# Nanobody design against the Myroides phage head closure protein

Target sequence: MAVRKPYIGQMDRKIKILKVVNSKDRVGQEKSIIEVYSEPWAKLHSDFGSEDIDMAVMSSVSRVYVIRWRSDIERDGFKMLIEDCGVRYNVVSVSQLGRRSHLILKCVNEQ

Starting nanobody (the binder), numbered sequentially: DVQLQASGGGSVQAGGSLRLSCVASQNTISKYVMGWYRQVPGSQRERVALITNRAAFYAGSVEGRFTISRDNAKNSIYLQMNNLKPEDSAVYYCRAERRELYWGQGTQVTVSS

The two are predicted to dock like this:
């Protein structure tokens, strides 16, 4: 997978980064609250969804997003979710693209 | 709704193995993204492993040592933990995700040096 630094115009999709906030449950099963954490502009890496890749991890990834670098997302993004056009994904990988330039978010869902 | 019950925790010496189980009820897990998470006191839960119908994903700190698996017929997921280290000590939770997020009760894993 070749992911290049996007130009400003290529980051044309606004996504929601969601965090899961655990709360105490007085009656048994734990309740989780999902909160919008941030709404950055992102590029959807279009090459990934149609690629026939020998690597099993690559074939199961549903979406790849590129956002501008942020220390909080680099540190904690793997615990978060993405919502894009009403579809929710788990972030399974966060990596840098360039030194503190951008982040690559690899995402999956069951759909 | 799905309800989850995790089990299999315990105490082992470093280098040992444990297998965690998570059994679901009220609904089948076949449509859910399932996972194992762990938490030490004072910290947030961290993902250990995630499994879809197509593949499994692991935190870097456990890759090569832990294996998540899914058995849809038994409505269960498992976490095989090998070569355990003291830093693996935590409360382990299973999670099911589709439209909503459901957590099991925690199971304590304690690894002594």
């Amino acid at each position: 997978m070749a992911v290049r630094k996007p130009y400003i115009g290529q980051m044309d999709r606004k996504i929601k980064i969601l965090k899961v906030v655990n709360s105490k449950d007085r009656v048994g099963q734990e309740k989780s609250i999902i909160e919008v954490y941030s709404e950055p502009w992102a590029k959807l890496h279009s090459d990934f969804g149609s690629e026939d890749i020998d690597m099993a991890v690559m074939s199961s990834v549903s979406r790849v997003y590129v956002i501008r670098w942020r220390s909080d997302i680099e540190r904690d993004g793997f615990k978060m979710l993405i919502e894009d056009c009403g579809v929710r994904y788990n972030v399974v990988s966060v990596s840098q693209l360039g030194r503190r330039s951008h982040l690559i978010l690899k995402c999956v869902n069951e759909q | 709704d799905v309800q989850l019950q995790a089990s299999g925790g315990g105490s082992v010496q470093a280098g040992g193995s444990l297998r965690l189980s998570c059994v679901a009820s009220q609904n089948t897990i076949s449509k859910y993204v399932m996972g194992w998470y762990r938490q030490v006191p004072g910290s947030q839960r961290e993902r250990v492993a995630l499994i879809t119908n197509r593949a499994a994903f692991y935190a870097g700190s456990v890759e090569g040592r832990f294996t998540i698996s899914r058995d849809n017929a038994k409505n269960s997921i498992y976490l095989q933990m090998n070569n355990l280290k003291p830093e693996d000590s935590a409360v382990y939770y299973c999670r099911a995700e589709r439209r909503e997020l459901y957590w099991g009760q925690g199971t304590q894993v304690t690894v002594s040096s």

All structures and binding effects described here were computed, and none was measured experimentally.

## CDR contacts with the target's helix and strands

The mutant Arg54Lys changed a binder CDR2 residue that only grazed the target's Ser60. It ranked about level with the starting sequence, which remained the parent. Lys54 lay against Ser60 and the pose shifted, with some contacts gained and another lost. Both side chains are long and positive, which probably made them interchangeable.

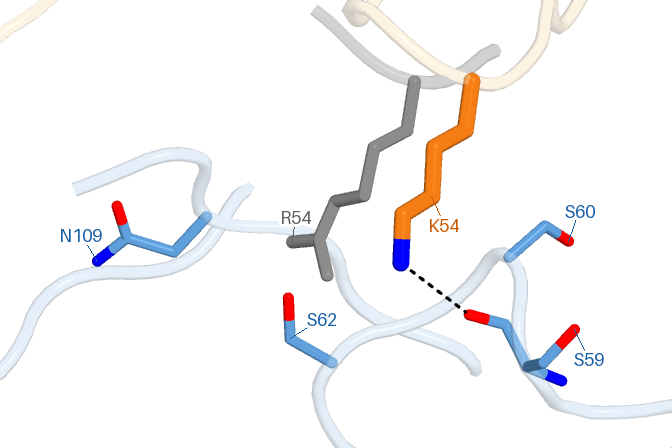
Arg54Lys near the target's Ser59, Ser60, Ser62 and Asn109, with the old side chain in gray, the new one in orange and target residues in blue. Only one of the repeated predictions is pictured each time, with dashes for its possible hydrogen bonds; the discussion ignores those that don't recur across predictions.

Lys31Leu/Leu50Asp replaced a CDR1 lysine that brushed the target's Glu110 and a CDR2 leucine that rested on its Asn90. The mutant ranked far lower than the parent sequence, and no reliable pose emerged. Burying a carboxylate in place of leucine could be costly, although the two mutations were not separated.

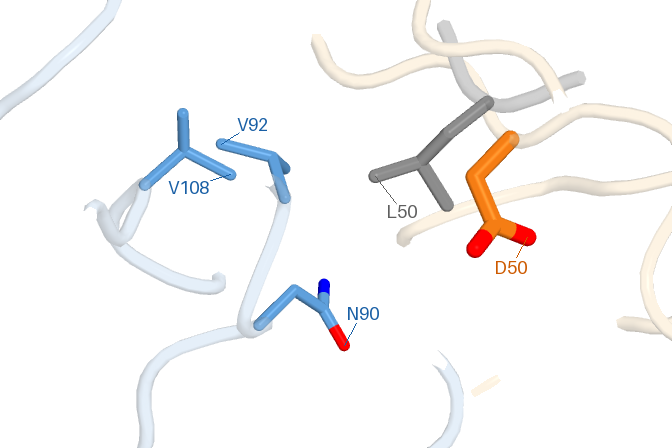
Leu50Asp beside the target's Asn90, Val92 and Val108.

In Met34Leu/Leu101Phe, the CDR1 methionine had made no consistent target contact, while the CDR3 leucine had packed against the target's Val20, Ser32 and Ile34. This pair ranked higher and became the parent sequence. Phe101 kept those partners and also reached the target's Leu81, whereas Leu34 stayed out of the interface. The larger ring plausibly covered this mostly hydrophobic patch better, but an indirect contribution from Leu34 could not be excluded.

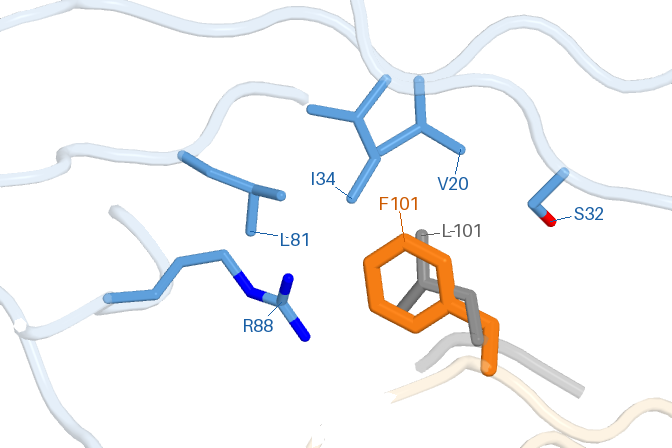
Leu101Phe among the target's Val20, Ser32, Ile34, Leu81 and Arg88.

Phe57Asn/Phe101Leu removed the ring on that patch along with a CDR2 ring that lay on the target's Val61, Val92 and Val108. The combination was expected to hurt binding and was not kept. Asn57 held only Val92, and Leu101 lost Leu81 despite gaining a backbone hydrogen bond to the target's Ser32. The pose moved, and reduced hydrophobic coverage at either site may have been responsible.

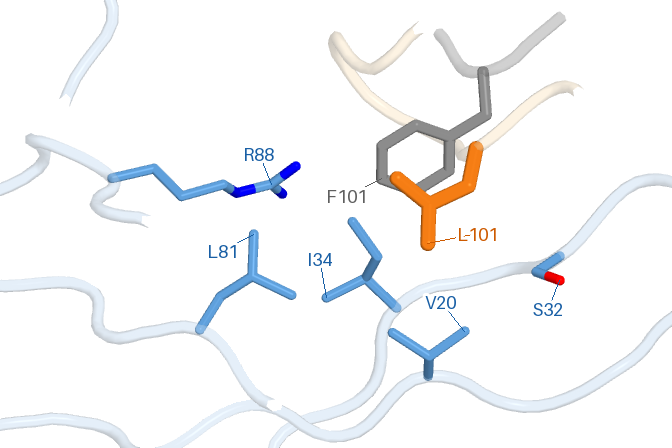
Phe101Leu with the target's Val20, Ser32, Ile34, Leu81 and Arg88.

## Around the target's Arg88, Asn90 and Val92

Leu50Tyr enlarged the binder side chain resting on the target's Asn90. On its own, this mutation sent the design far down the ranking and left it without a dependable pose. The space near the target's Asn90, Val92 and Val108 seemed to suit leucine's size and nonpolar character better than a bulky phenol.

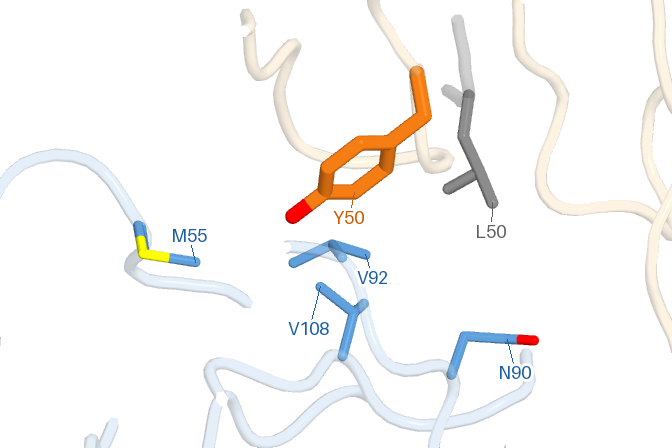
Leu50Tyr near the target's Met55, Asn90, Val92 and Val108.

Phe57Ser/Arg99Tyr altered the ring on the target's valines and a CDR3 arginine whose backbone hydrogen-bonded to the target's Arg88. The mutant ranked much lower than the parent sequence. In a shifted pose, Ser57 touched only Val92, and Tyr99 merely skimmed Arg88. Both the lost packing and the lost hydrogen bond could have contributed.

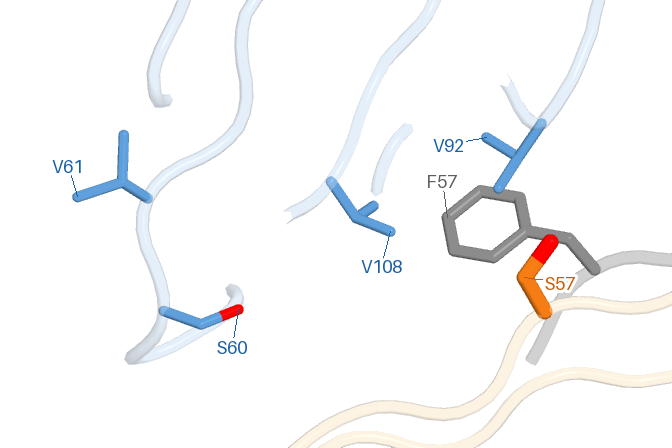
Phe57Ser facing the target's Ser60, Val61, Val92 and Val108.

Glu97Leu replaced the CDR3 glutamate that formed a salt bridge with the target's Arg88 and a hydrogen bond with its Asn90. It was expected to hurt binding severely, and the complex could not be modelled with confidence. Leucine can make neither interaction, so the carboxylate was probably an important anchor.

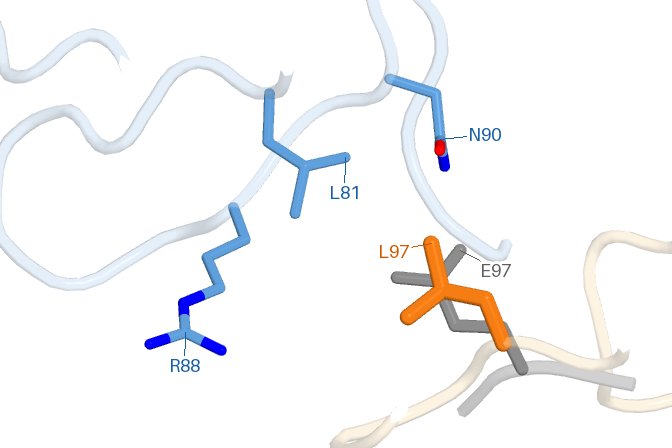
Glu97Leu next to the target's Leu81, Arg88 and Asn90.

In Ala55Leu/Arg98Lys, the CDR2 alanine had sat against the target's Ser60, and the CDR3 arginine had bonded through its backbone to the target's Arg88. The mutant ranked lower and was set aside. Lys98 preserved the backbone bond, but Leu55 found no stable partner, and the binder's Val33 lost the target's Asn109. Poorer packing might explain the drop, though neither mutation was tested alone.

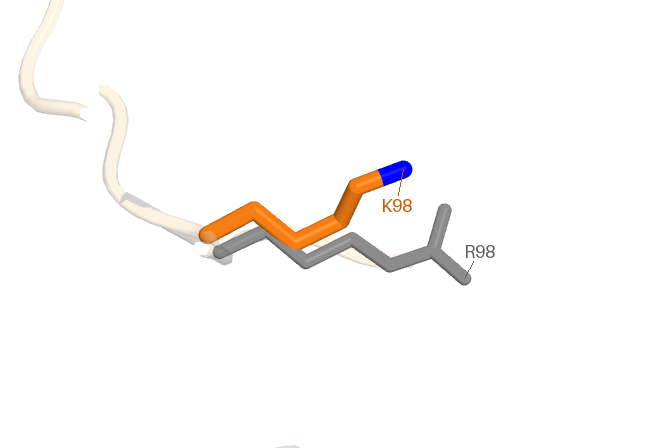
Arg98Lys, with no target residue near enough to be drawn.

## The target's C-terminal tail and its neighbours

Thr52Met/Arg54Asn changed a CDR2 threonine packed against the target's Val108 and an arginine lightly touching its Met58 and Ser59. This mutant fell far below the parent sequence. Met52 extended along the target's Val108, Asn109 and Glu110, while Asn54 made no lasting contact. The binder's Val33 and Ala55 lost Asn109 and Ser60 respectively, so the methionine may have displaced existing packing.

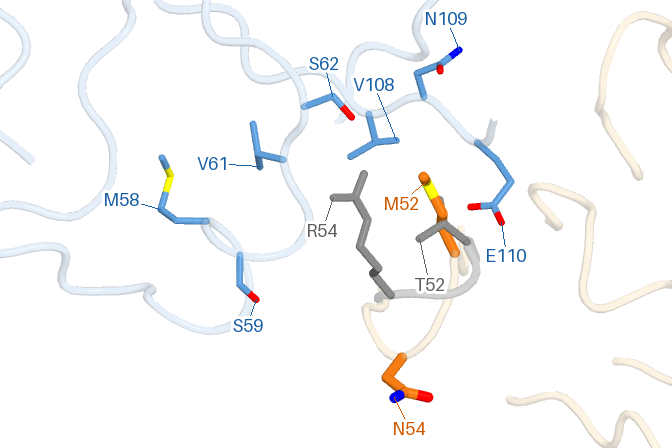
Thr52Met/Arg54Asn near the target's Met58, Ser59, Val61, Ser62 and Val108 to Glu110.

Lys31Tyr/Leu50Ser again changed the lysine at the edge of the target's Glu110 and the leucine on its Asn90. The result ranked far lower, with no trustworthy pose. Serine may have left a gap where leucine had packed, but the tyrosine's share was unknown.

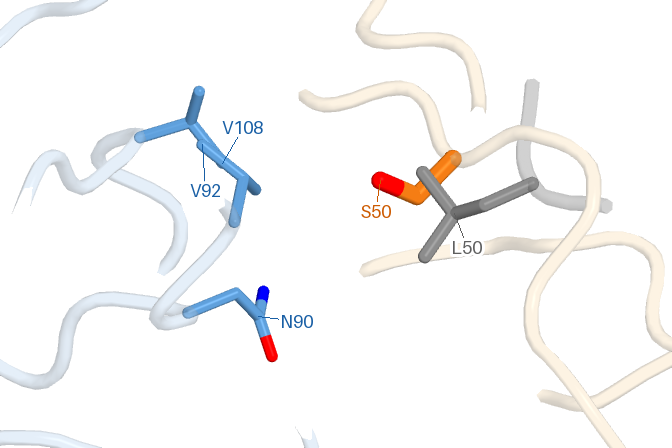
Leu50Ser beside the target's Asn90, Val92 and Val108.

Val33Phe enlarged a CDR1 residue that lay against the target's Asn109 and Glu110. The mutation was expected to help, and it was carried into the parent sequence. Phe33 retained both partners and added the target's Val108, probably by filling more of the space along the tail. As the pose adjusted, the binder's Arg47 gained packing on the target's Lys79, and Ala55 drew away from Ser60.

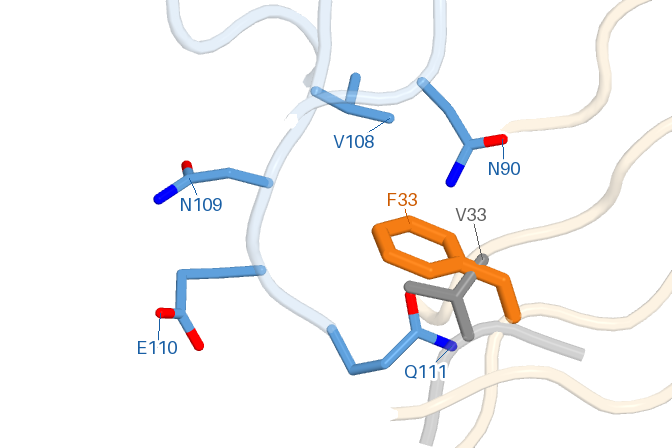
Val33Phe with the target's Asn90 and Val108 to Gln111.

Phe33Lys then exchanged the ring on the target's Val108, Asn109 and Glu110 for a flexible, charged chain. It ranked much lower. Lys33 hydrogen-bonded to the Asn109 backbone and lay along Glu110 and Gln111, but lost Val108 and formed no salt bridge. Partly burying an unpaired charge may have cost more than the hydrogen bond returned.

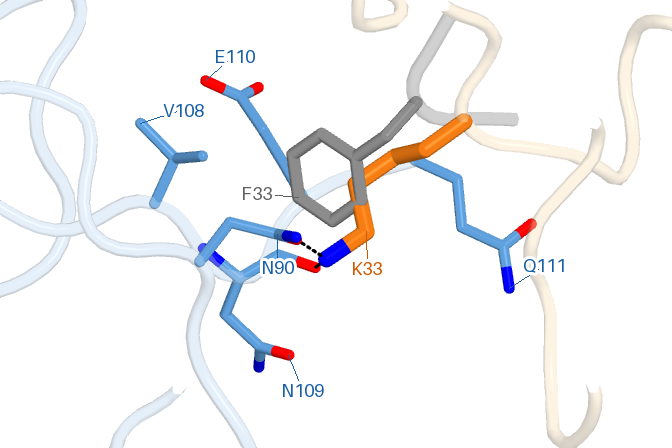
Phe33Lys with the target's Asn90 and Val108 to Gln111.

## CDR2 and CDR3 along the target's strands

Glu97His put an imidazole in place of the carboxylate bound to the target's Arg88 and Asn90. A large penalty to binding was predicted, and no convincing pose was found. Histidine can form hydrogen bonds but, like leucine, lacks a negative charge, which suggested that the salt bridge mattered.

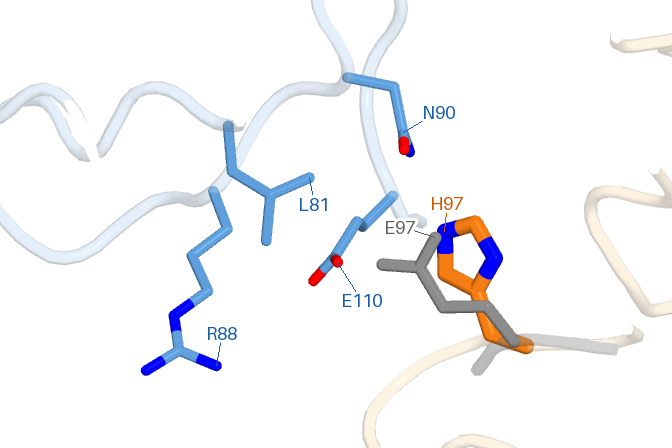
Glu97His near the target's Leu81, Arg88, Asn90 and Glu110.

In Thr52Met/Phe57Ser, the threonine had been in slight contact with the target's Val108, and the ring had covered its Phe78, Val92 and Val108. The mutant ranked far lower and could not be placed reliably. Each mutation had appeared in an earlier low-ranking pair, so crowding at 52 and lost packing at 57 both remained possible causes.

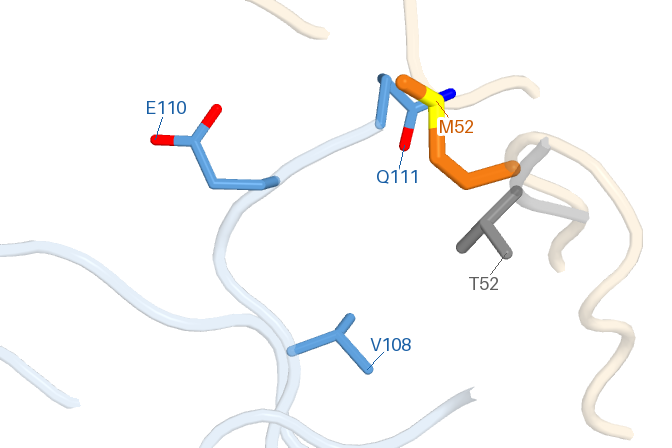
Thr52Met laid onto the parent's pose, near the target's Val108, Glu110 and Gln111.

Leu50Lys/Arg99Ala replaced the leucine, now loosely touching the target's Asn90, Val92 and Val108, and the arginine whose backbone bonded to its Arg88. The pair was expected to hurt greatly and gave no credible pose. Alanine can still make a backbone bond, so a charge beside the valines was the likelier problem, though this was not isolated.

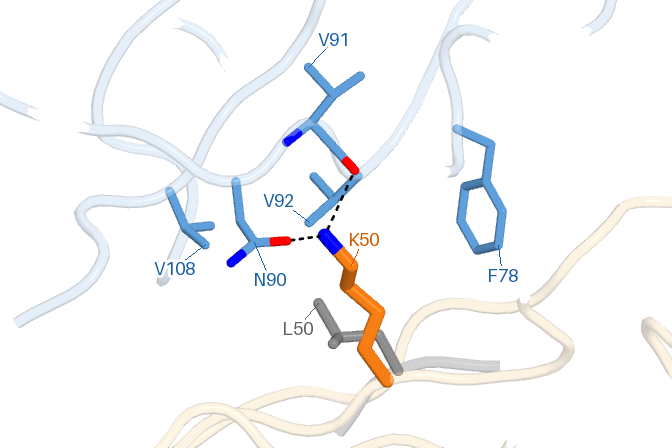
Leu50Lys among the target's Phe78, Asn90, Val91, Val92 and Val108.

## CDR1 and the edges of the interface

Phe33Gln/Ala55Ser changed the ring on the target's Val108, Asn109 and Glu110, together with an alanine that just reached its Ser60. The ranking was essentially unchanged, and the parent sequence was retained. Gln33 lost Val108 but hydrogen-bonded to the target's Asn90, and Ser55 stayed marginal. The binder's Asn53 also gained a backbone bond with the target's Gln111. These polar contacts may have offset the missing ring.

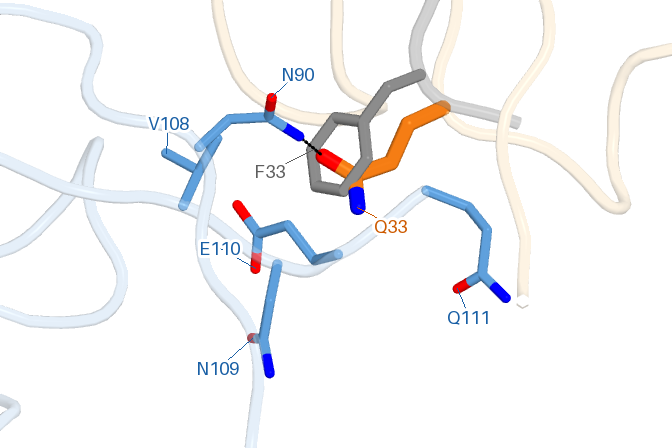
Phe33Gln with the target's Asn90 and Val108 to Gln111.

Arg54Pro replaced a residue making only glancing contact with the target's Ser59 and Ser60. The mutant nevertheless ranked far lower and had no well-defined pose. Such slight contacts did not explain the loss, but proline's constrained backbone may have distorted CDR2.

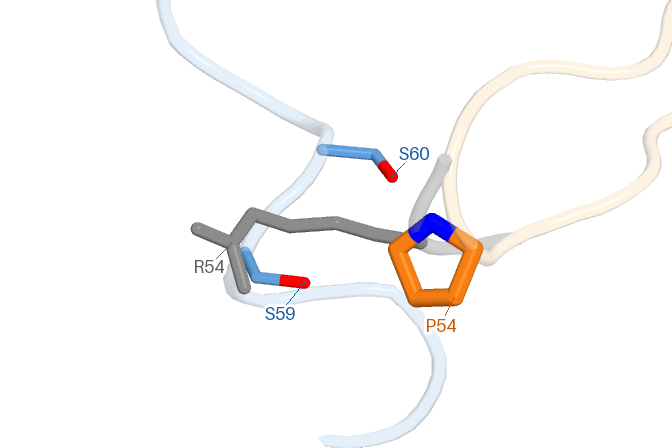
Arg54Pro near the target's Ser59 and Ser60.

Thr52Asn/Phe101Tyr altered the threonine bordering the target's Val108 and the ring on its Val20, Ser32 and Ile34. This design dropped far beneath the parent sequence, and its pose was uncertain. The added hydroxyl may have suited the hydrophobic patch poorly, or Asn52 may have disturbed CDR2.

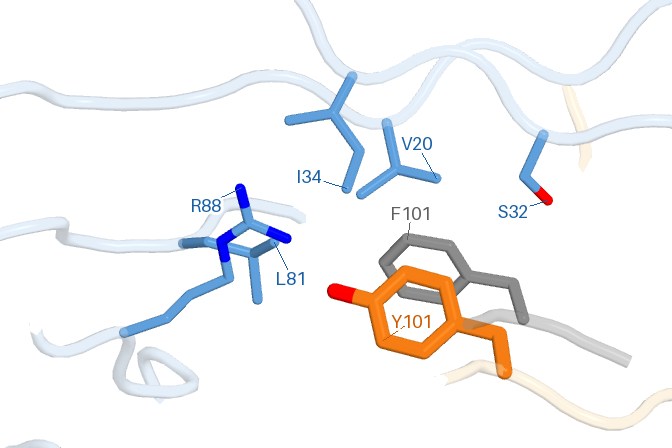
Phe101Tyr among the target's Val20, Ser32, Ile34, Leu81 and Arg88.

Lys31Asp/Arg95Asn removed a lysine that no longer made steady target contact and a CDR3 arginine that skimmed the target's Val20 and Asn90. The mutant ranked higher and became the parent sequence. Asp31 brushed the target's Gln111, Asn95 had no regular partner, and the binder's Asn53 gained a hydrogen bond to the Gln111 backbone. These contacts explained little. Less positive charge may have suited a face bearing the target's Lys79 and Arg88, but neither mutation could be credited alone.

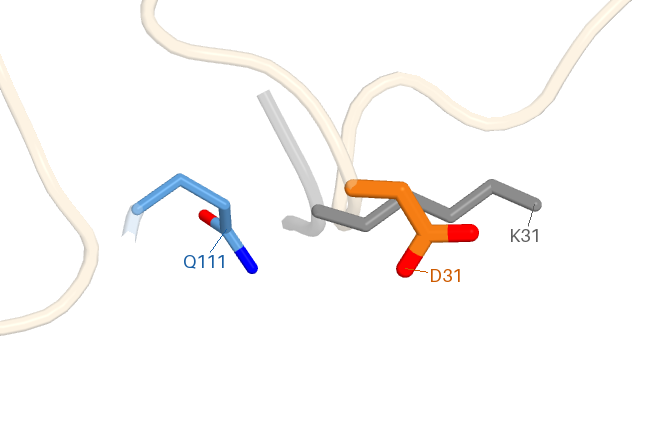
Lys31Asp beside the target's Gln111.

## The full interface

The best design carried Lys31Asp/Val33Phe/Met34Leu/Arg95Asn/Leu101Phe. It ranked far higher than the starting nanobody, and its interface was predicted with confidence.

Final sequence: DVQLQASGGGSVQAGGSLRLSCVASQNTISDYFLGWYRQVPGSQRERVALITNRAAFYAGSVEGRFTISRDNAKNSIYLQMNNLKPEDSAVYYCNAERREFYWGQGTQVTVSS

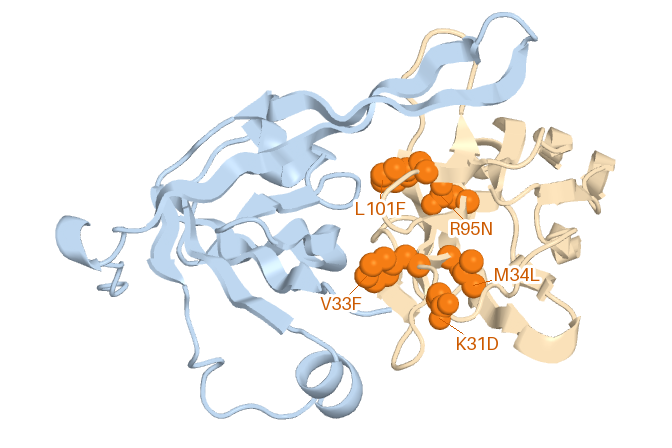
The final complex, with the target in pale blue, the binder in pale orange and side chains that differ from the start as orange spheres.

The predictions favored a polar centre flanked by hydrophobic packing. At the centre, the binder needed an acidic Glu97 facing the target's Arg88 and Asn90, supported by backbone bonds from positions 98 and 99 to Arg88. The framework also contributed, although it was never mutated: the binder's Arg45 paired with the target's Glu30, Arg47 bonded to Asn90 and the Phe78 and Val91 backbones, and Trp103 bonded to Asn22 and Ser32.

On the flanks, the favored designs placed the binder's Phe101 on the target's Val20, Ile34 and Leu81, and its Phe57 on Phe78, Val92 and Val108, although neither position was varied alone. Binder position 33 did best with phenylalanine against the target's tail, or about equally with glutamine in a paired mutant. Position 50 favored a medium-sized aliphatic side chain, as every mutant lacking Leu50 lost its reliable pose.

The predictions argued against tyrosine at binder position 50, lysine at 33, proline at 54 and loss of the charge at 97. With less certainty, since they came only in pairs, they also disfavored polar or charged residues at 50, small polar residues at 57 and larger replacements for Thr52.